Client: My target is the C-terminal domain-containing protein of the Activator of Hsp90 ATPase homologue 1/2-like family, from Pseudomonadota, or possibly one domain of it.

Target: MTEATRAGMTITKTLFLKASPERVWRFLTKKDLLATWFMAGGVDVVEGGDWIAVTNSEGKEGEPVCTGTVKEFTPPADGKDGKLVHSFTHKWLEGVDTLCTWTLVRAEGGTILTLVHSGFERVAENPFAMAADHDKGWDEHFVRLRFVVG

My 91-residue starting minibinder: GSRKERAIARAKRLAEQAIERMERDIEESDEDLAPYYEDVAITDGVVVGKHLVEELDGDISDDALIQLAKDAGYTDRQAKIIVKNVKLPLQ

In silico complex, binder last:
Amino acid sequence: MTEATRAGMTITKTLFLKASPERVWRFLTKKDLLATWFMAGGVDVVEGGDWIAVTNSEGKEGEPVCTGTVKEFTPPADGKDGKLVHSFTHKWLEGVDTLCTWTLVRAEGGTILTLVHSGFERVAENPFAMAADHDKGWDEHFVRLRFVVG
Amino acid sequence: GSRKERAIARAKRLAEQAIERMERDIEESDEDLAPYYEDVAITDGVVVGKHLVEELDGDISDDALIQLAKDAGYTDRQAKIIVKNVKLPLQ
Repeated sequence: MTEATRAGMTITKTLFLKASPERVWRFLTKKDLLATWFMAGGVDVVEGGDWIAVTNSEGKEGEPVCTGTVKEFTPPADGKDGKLVHSFTHKWLEGVDTLCTWTLVRAEGGTILTLVHSGFERVAENPFAMAADHDKGWDEHFVRLRFVVG
Repeated sequence: GSRKERAIARAKRLAEQAIERMERDIEESDEDLAPYYEDVAITDGVVVGKHLVEELDGDISDDALIQLAKDAGYTDRQAKIIVKNVKLPLQ
């Protein structure tokens, strides 16, 4: 099996959001705003920092559910697209580091937000099913994101 | 009922549905995924609560929101988390 065949294990999502890139950026990087659409943030997302989502489940409060590190951190600005790249793993990925690449492009009327979530081909068992589960999960989170950013 | 009463009843039904989805997903999956589905249900509750507050132009107290979430099936702790996030300034 070639690398080209496994490359199909990449999720790509594009959203047209009626909010400025600066506002969308805050919902990707501020732990309390992440909590309104994704999961509770453990820390604010900053250059060179950790990317952490934690649980509110009783008895496990504050335990990490999804973890990673920030690889690229470019806030959007006039004439400059926003970009956030962070690794992503959790228990049922068995510690396999996947990669989330977020791109924020300024448009008249809003932001074109793109997520590229790659690396599922490295999962030892059932990489397609793992990618499919995450594909569905992102759609569910993005329903909430569209509502909260406006 | 009044418009306020109808809005509250609708929000309660939506929150109850979020709890039902959580319970079904936990039952149908490996039990070690329960924290994930619980967190999803909390986030669903936040969206329902933000919509209700917007619909009522803020004419509902935090205590009433907490009680509504508890009546829908959230724990007291979950309800407080939901209302904190419903009231979070989005700036």

What is the site like?

Consultant: It is mostly helical, including the target's W37, W92 and R144, with a polar loop from T55 to E61 alongside. The binder meets it mainly through helices 2 and 4. All structures and outcomes here are computed predictions, with no assay behind them. Each variant is compared with the template, the best design so far.

Client: The binder's L88, in helix 4, rests against the target's D32. Is L88Y worse at binding than the template?

Consultant: Yes, it is predicted to be worse, and no reliable bound arrangement emerges. The larger ring may not fit there.

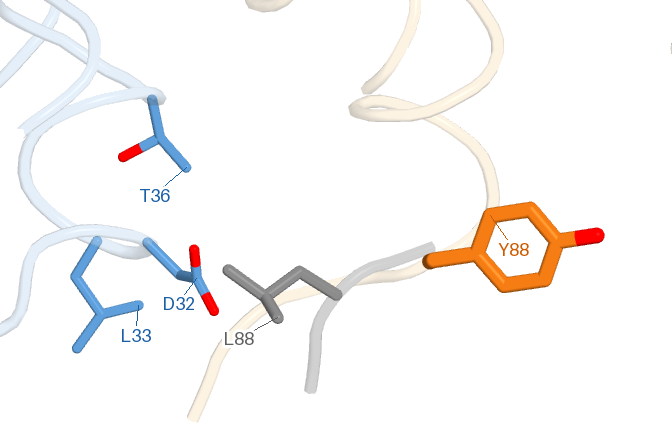
L88Y near the target's D32, L33 and T36, with the old side chain gray, the new one orange and target residues blue. Throughout, dashed lines are the polar contacts of just the one model drawn; the text goes by what most predictions agree on, which may be fewer bonds.

Client: T43, in binder helix 2, lies against the target's W37 and R144. Does T43A hurt or help?

Consultant: It hurts in the prediction, and the binder's placement becomes uncertain. Alanine lacks threonine's hydroxyl and branching methyl, so it probably leaves this spot underfilled.

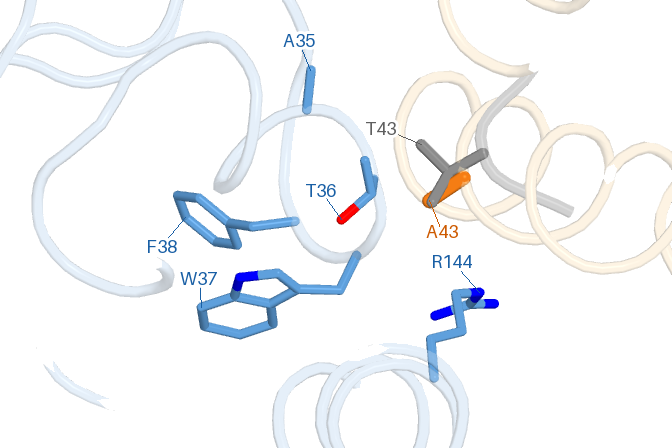
T43A beside the target's T36, W37 and R144.

Client: The binder's D39 hydrogen-bonds to the target's T55 and the backbone of N56. How would affinity compare with D39Y?

Consultant: Predicted affinity is lower, with no trustworthy docking. A bulky phenol probably cannot reproduce a short carboxylate's bonds to that loop.

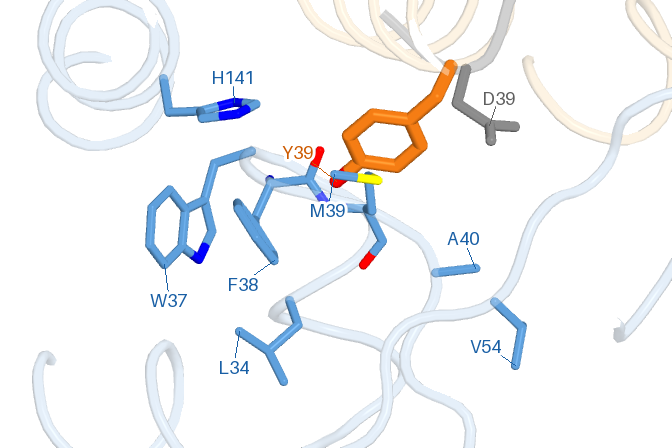
D39Y, overlaid on the earlier design's pose, near the target's W37, M39 and V54.

Client: The binder's D44 forms a salt bridge with the target's R144, and its I81 touches the target's N56. Is D44H with I81F better, worse or a tie?

Consultant: Worse, as modelled, and the complex is poorly defined. Lost charge pairing or added bulk could be responsible, but the swaps cannot be separated.

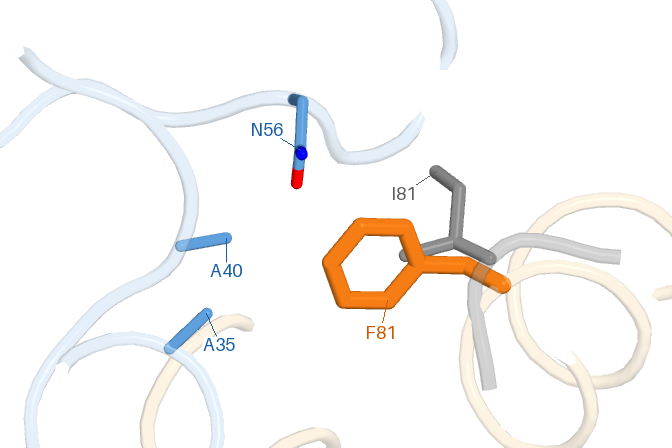
I81F near the target's A35, A40 and N56.

Client: The binder's V40 only grazes the target's R144, as its terminal Q91 does R23 and R26. Should V40S with Q91E leave binding intact or change it?

Consultant: Change it, with a predicted improvement, so this becomes the template. S40 hydrogen-bonds to R144, while E91 makes a salt bridge with R23 and a backbone bond to R26. The binder's Y36 also settles against the target's H141. Both new side chains suit arginine, though neither earns the credit alone.

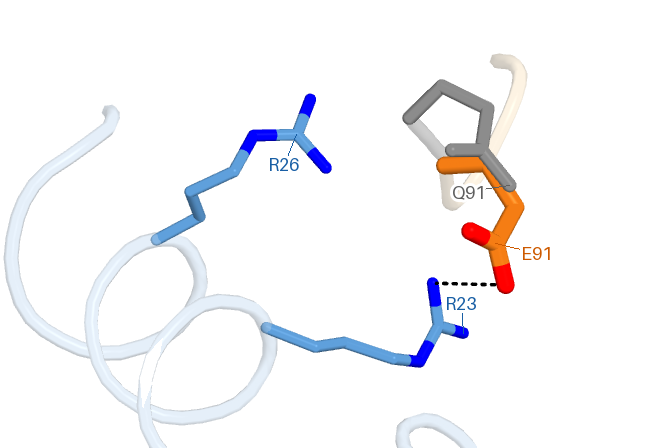
Q91E beside the target's R23 and R26.

Client: The binder's S40 now bonds to R144, while its L90 touches the target's F27 and bonds through its backbone to R23. Is S40A with L90Q worse?

Consultant: No, it is computed to be equivalent, and the template stays. A40 hardly reaches R144, Q90 hydrogen-bonds to R23, and the binder's D32 gains a backbone bond to the target's W92. The serine bond may be dispensable, or the gains may offset its loss.

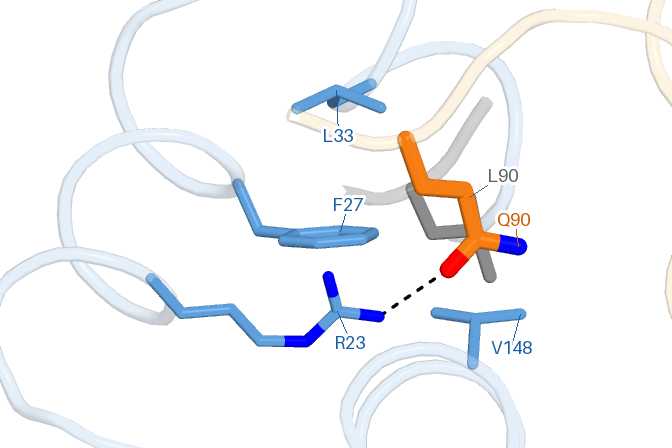
L90Q near the target's R23, F27 and V148.

Client: The binder's D32 pairs with the target's K91. Its R77 pairs with the target's E61 and bonds to the N56 backbone. Does D32Q with R77Q hurt or help?

Consultant: It hurts predicted binding. Q32 leans on the target's W92 and Q77 hydrogen-bonds to N56 and E61, but both salt bridges vanish. The binder's D25 also ends up near the like-charged target E140. Poorer charge matching is a plausible cause, though neither swap is isolated.

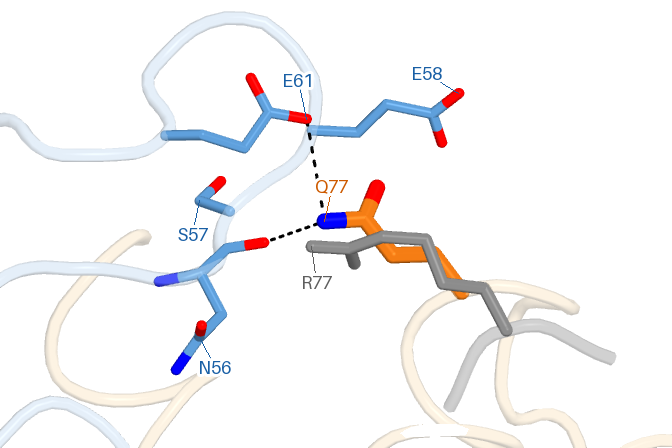
R77Q beside the target's N56, E58 and E61.

Client: The binder's E91 engages the target's R23 and R26. What happens to affinity with E91Y?

Consultant: Modelled affinity falls. Tyrosine only brushes those arginines, and the binder's Y36 leaves the target's H141. That suggests the negative charge is useful here.

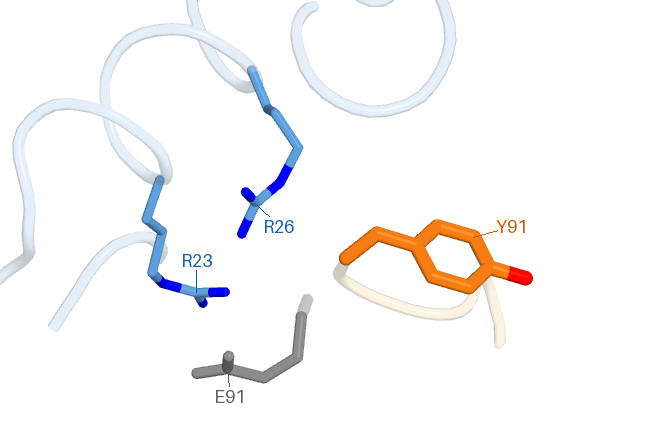
E91Y beside the target's R23 and R26.

Client: Again, the binder's S40 bonds to R144, and its L90 meets R23 and F27. How would you tag S40W with L90Q?

Consultant: A predicted tie, so the template stands. W40 lies against the target's H141, while the binder's Y36 moves from there to the target's V65. Q90 keeps the F27 contact and bonds to R23 and R26. Position 40 seems to tolerate very different sizes, at least alongside Q90.

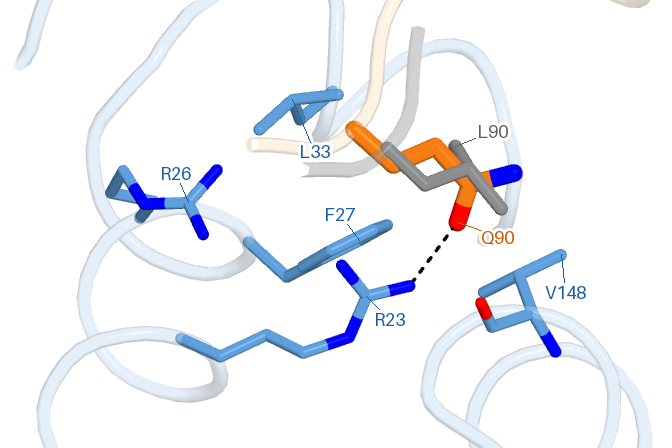
L90Q near the target's R23, R26 and F27.

Client: P35, in binder helix 2, touches the target's S57. Does P35D leave binding intact?

Consultant: It is predicted to change it for the better, and is carried forward. D35 hydrogen-bonds to S57 and forms a salt bridge with the target's K60, although the binder's Y36 and D39 lose contact with the target's M39. A carboxylate likely suits this polar loop better than proline's ring.

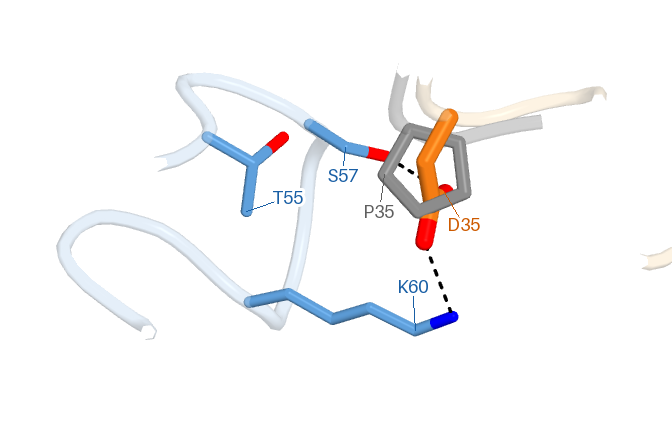
P35D beside the target's T55, S57 and K60.

Client: The binder's Y36 rests on the target's H141. Is Y36I worse than the template?

Consultant: Yes, far worse in the prediction, with no dependable bound position. Isoleucine lacks tyrosine's reach, flat ring and hydroxyl, any of which may matter beside histidine.

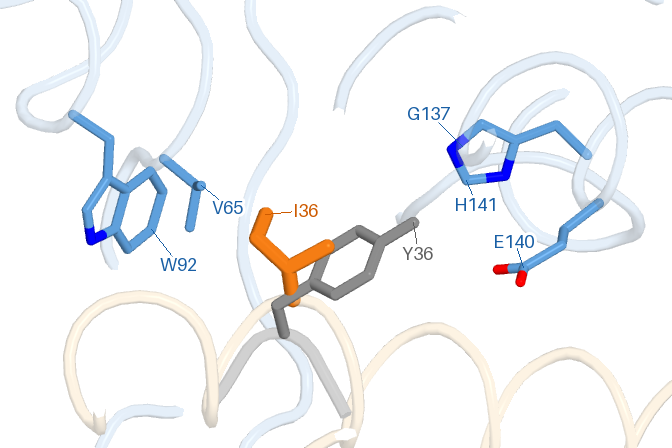
Y36I near the target's W92, E140 and H141.

Client: The binder's L90 still contacts the target's F27 and R23. Does L90V hurt or help?

Consultant: It hurts, by the computation. V90 keeps the backbone bond to R23 but touches the target's L33 instead of F27. Binder D32 and D39 gain contact with the target's K91 and M39, respectively. Since glutamine is tolerated in the paired variants, valine's shortness or early branching may be the problem.

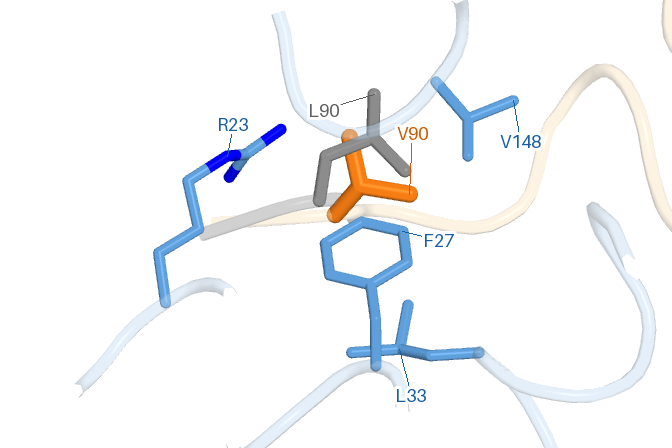
L90V near the target's R23, F27 and L33.

Client: R21, in binder helix 1, has no lasting contact with the target. How would affinity compare with R21K?

Consultant: Predicted affinity is higher, making this the template. K21 forms a salt bridge with the target's E140, while the binder's L90 loses its backbone bond to R23. The bridge may help, but arginine is positive too, and the contacts don't explain the preference.

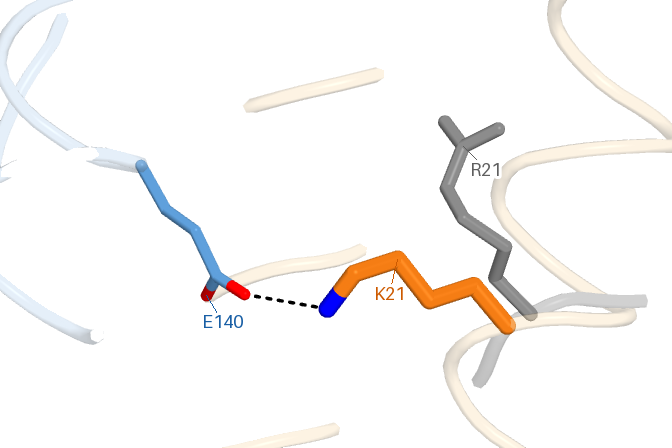
R21K beside the target's E140.

Client: The binder's E38 hydrogen-bonds to the target's S57, and its T43 sits against W37 and R144. Is E38A with T43P better, worse or tied?

Consultant: Far worse, as predicted. A38 touches S57 without bonding, and P43 contacts the target's T36, W37 and R144. Despite some new contacts nearby, the binder's Y36 leaves H141 and its D39 loses the bond to T55. Proline may distort helix 2, but the lost glutamate could contribute too.

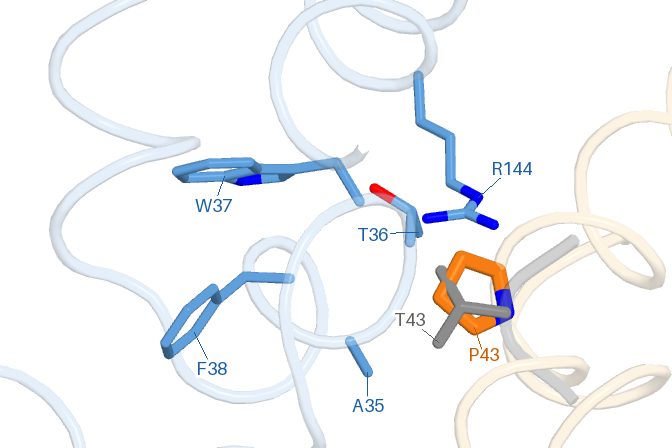
T43P near the target's T36, W37 and R144.

Client: The binder's L33 nestles against the target's W92. Should I expect L33I to leave binding intact?

Consultant: No, expect a large change for the worse. I33 contacts the target's V143 instead, and the binder's K21 loses its bridge to E140. The side chains are equal in size, so branching next to the backbone probably spoils the fit and may shift the binder.

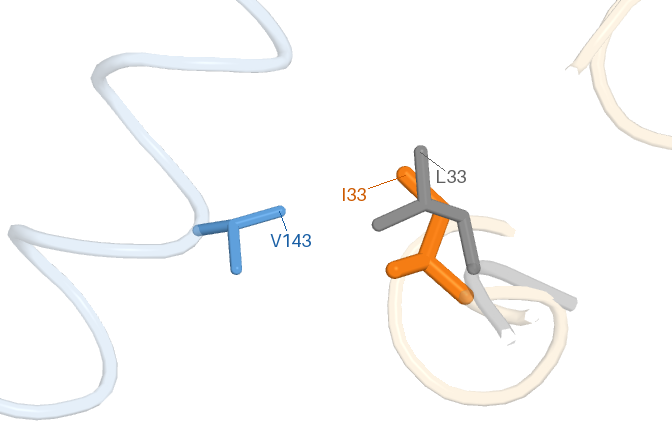
L33I near the target's V143, with the old binder overlaid on the new pose.

Client: The binder's Y36 now both touches and hydrogen-bonds to the target's H141. Is Y36W worse?

Consultant: Yes, it is modelled as worse. W36 turns to the target's M39 and C66, although the binder's L90 regains its backbone bond to R23. The loss is smaller than with isoleucine, suggesting that a ring helps but tyrosine fits H141 best.

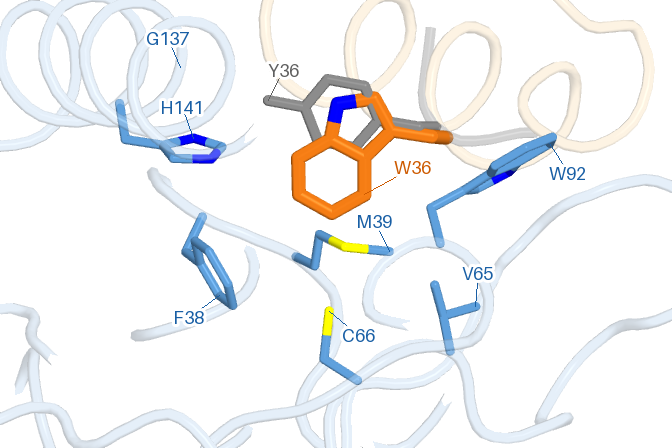
Y36W near the target's M39, C66 and H141.

Client: P89, in binder helix 4, just skims the target's L33. Does P89A hurt or help?

Consultant: It helps predicted binding and is kept. A89 makes a backbone bond to the target's R23. The binder's E38 gains a bond to the E58 backbone, and its T43 now touches the target's T36 and hydrogen-bonds to R144 instead of simply resting there. Binder K21 loses E140, and K50 loses T36. Removing proline may free the chain end to settle differently.

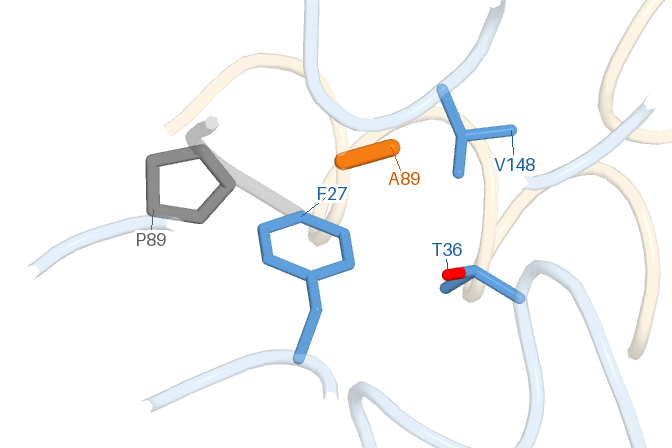
P89A near the target's F27, T36 and V148, with the old binder overlaid on the new pose.

Client: Which design is best overall?

Consultant: That one, carrying R21K, P35D, V40S, P89A and Q91E. It is predicted to bind far better than the start, with a confidently modelled interface.

Its sequence: GSRKERAIARAKRLAEQAIEKMERDIEESDEDLADYYEDSAITDGVVVGKHLVEELDGDISDDALIQLAKDAGYTDRQAKIIVKNVKLALE

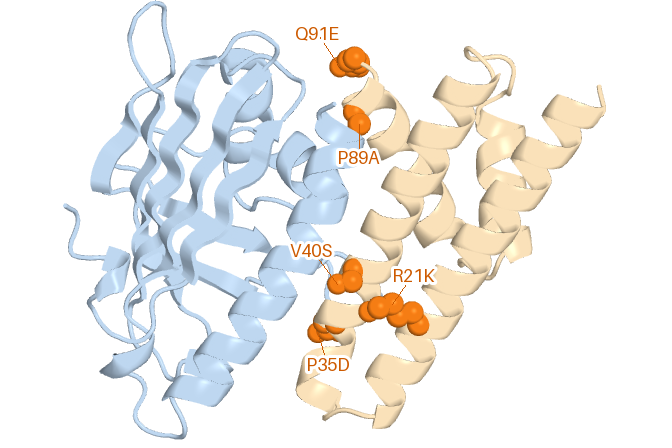
The final complex, with the target pale blue, the binder pale orange and side chains that differ from the start as orange spheres.

Client: What does this target want from a binder?

Consultant: The predictions favor an interface carried by binder helix 2, with leucine at 33 against the target's W92, tyrosine at 36 against H141, and threonine at 43 by W37 and R144. They favor aspartates at 35 and 39 facing the target's T55 to K60 stretch. Binder D32, E38, D44 and R77 supply matching charges or hydrogen bonds, though the evidence for each comes from paired swaps.

Near the target's R23, they favor alanine at binder position 89, leucine over valine at 90, and glutamate at 91. Lysine is preferred at 21, although its salt bridge does not persist, and position 40 appears permissive. They argue against isoleucine at 33, isoleucine or tryptophan at 36, tyrosine at 39, 88 or 91, and alanine or probably proline at 43.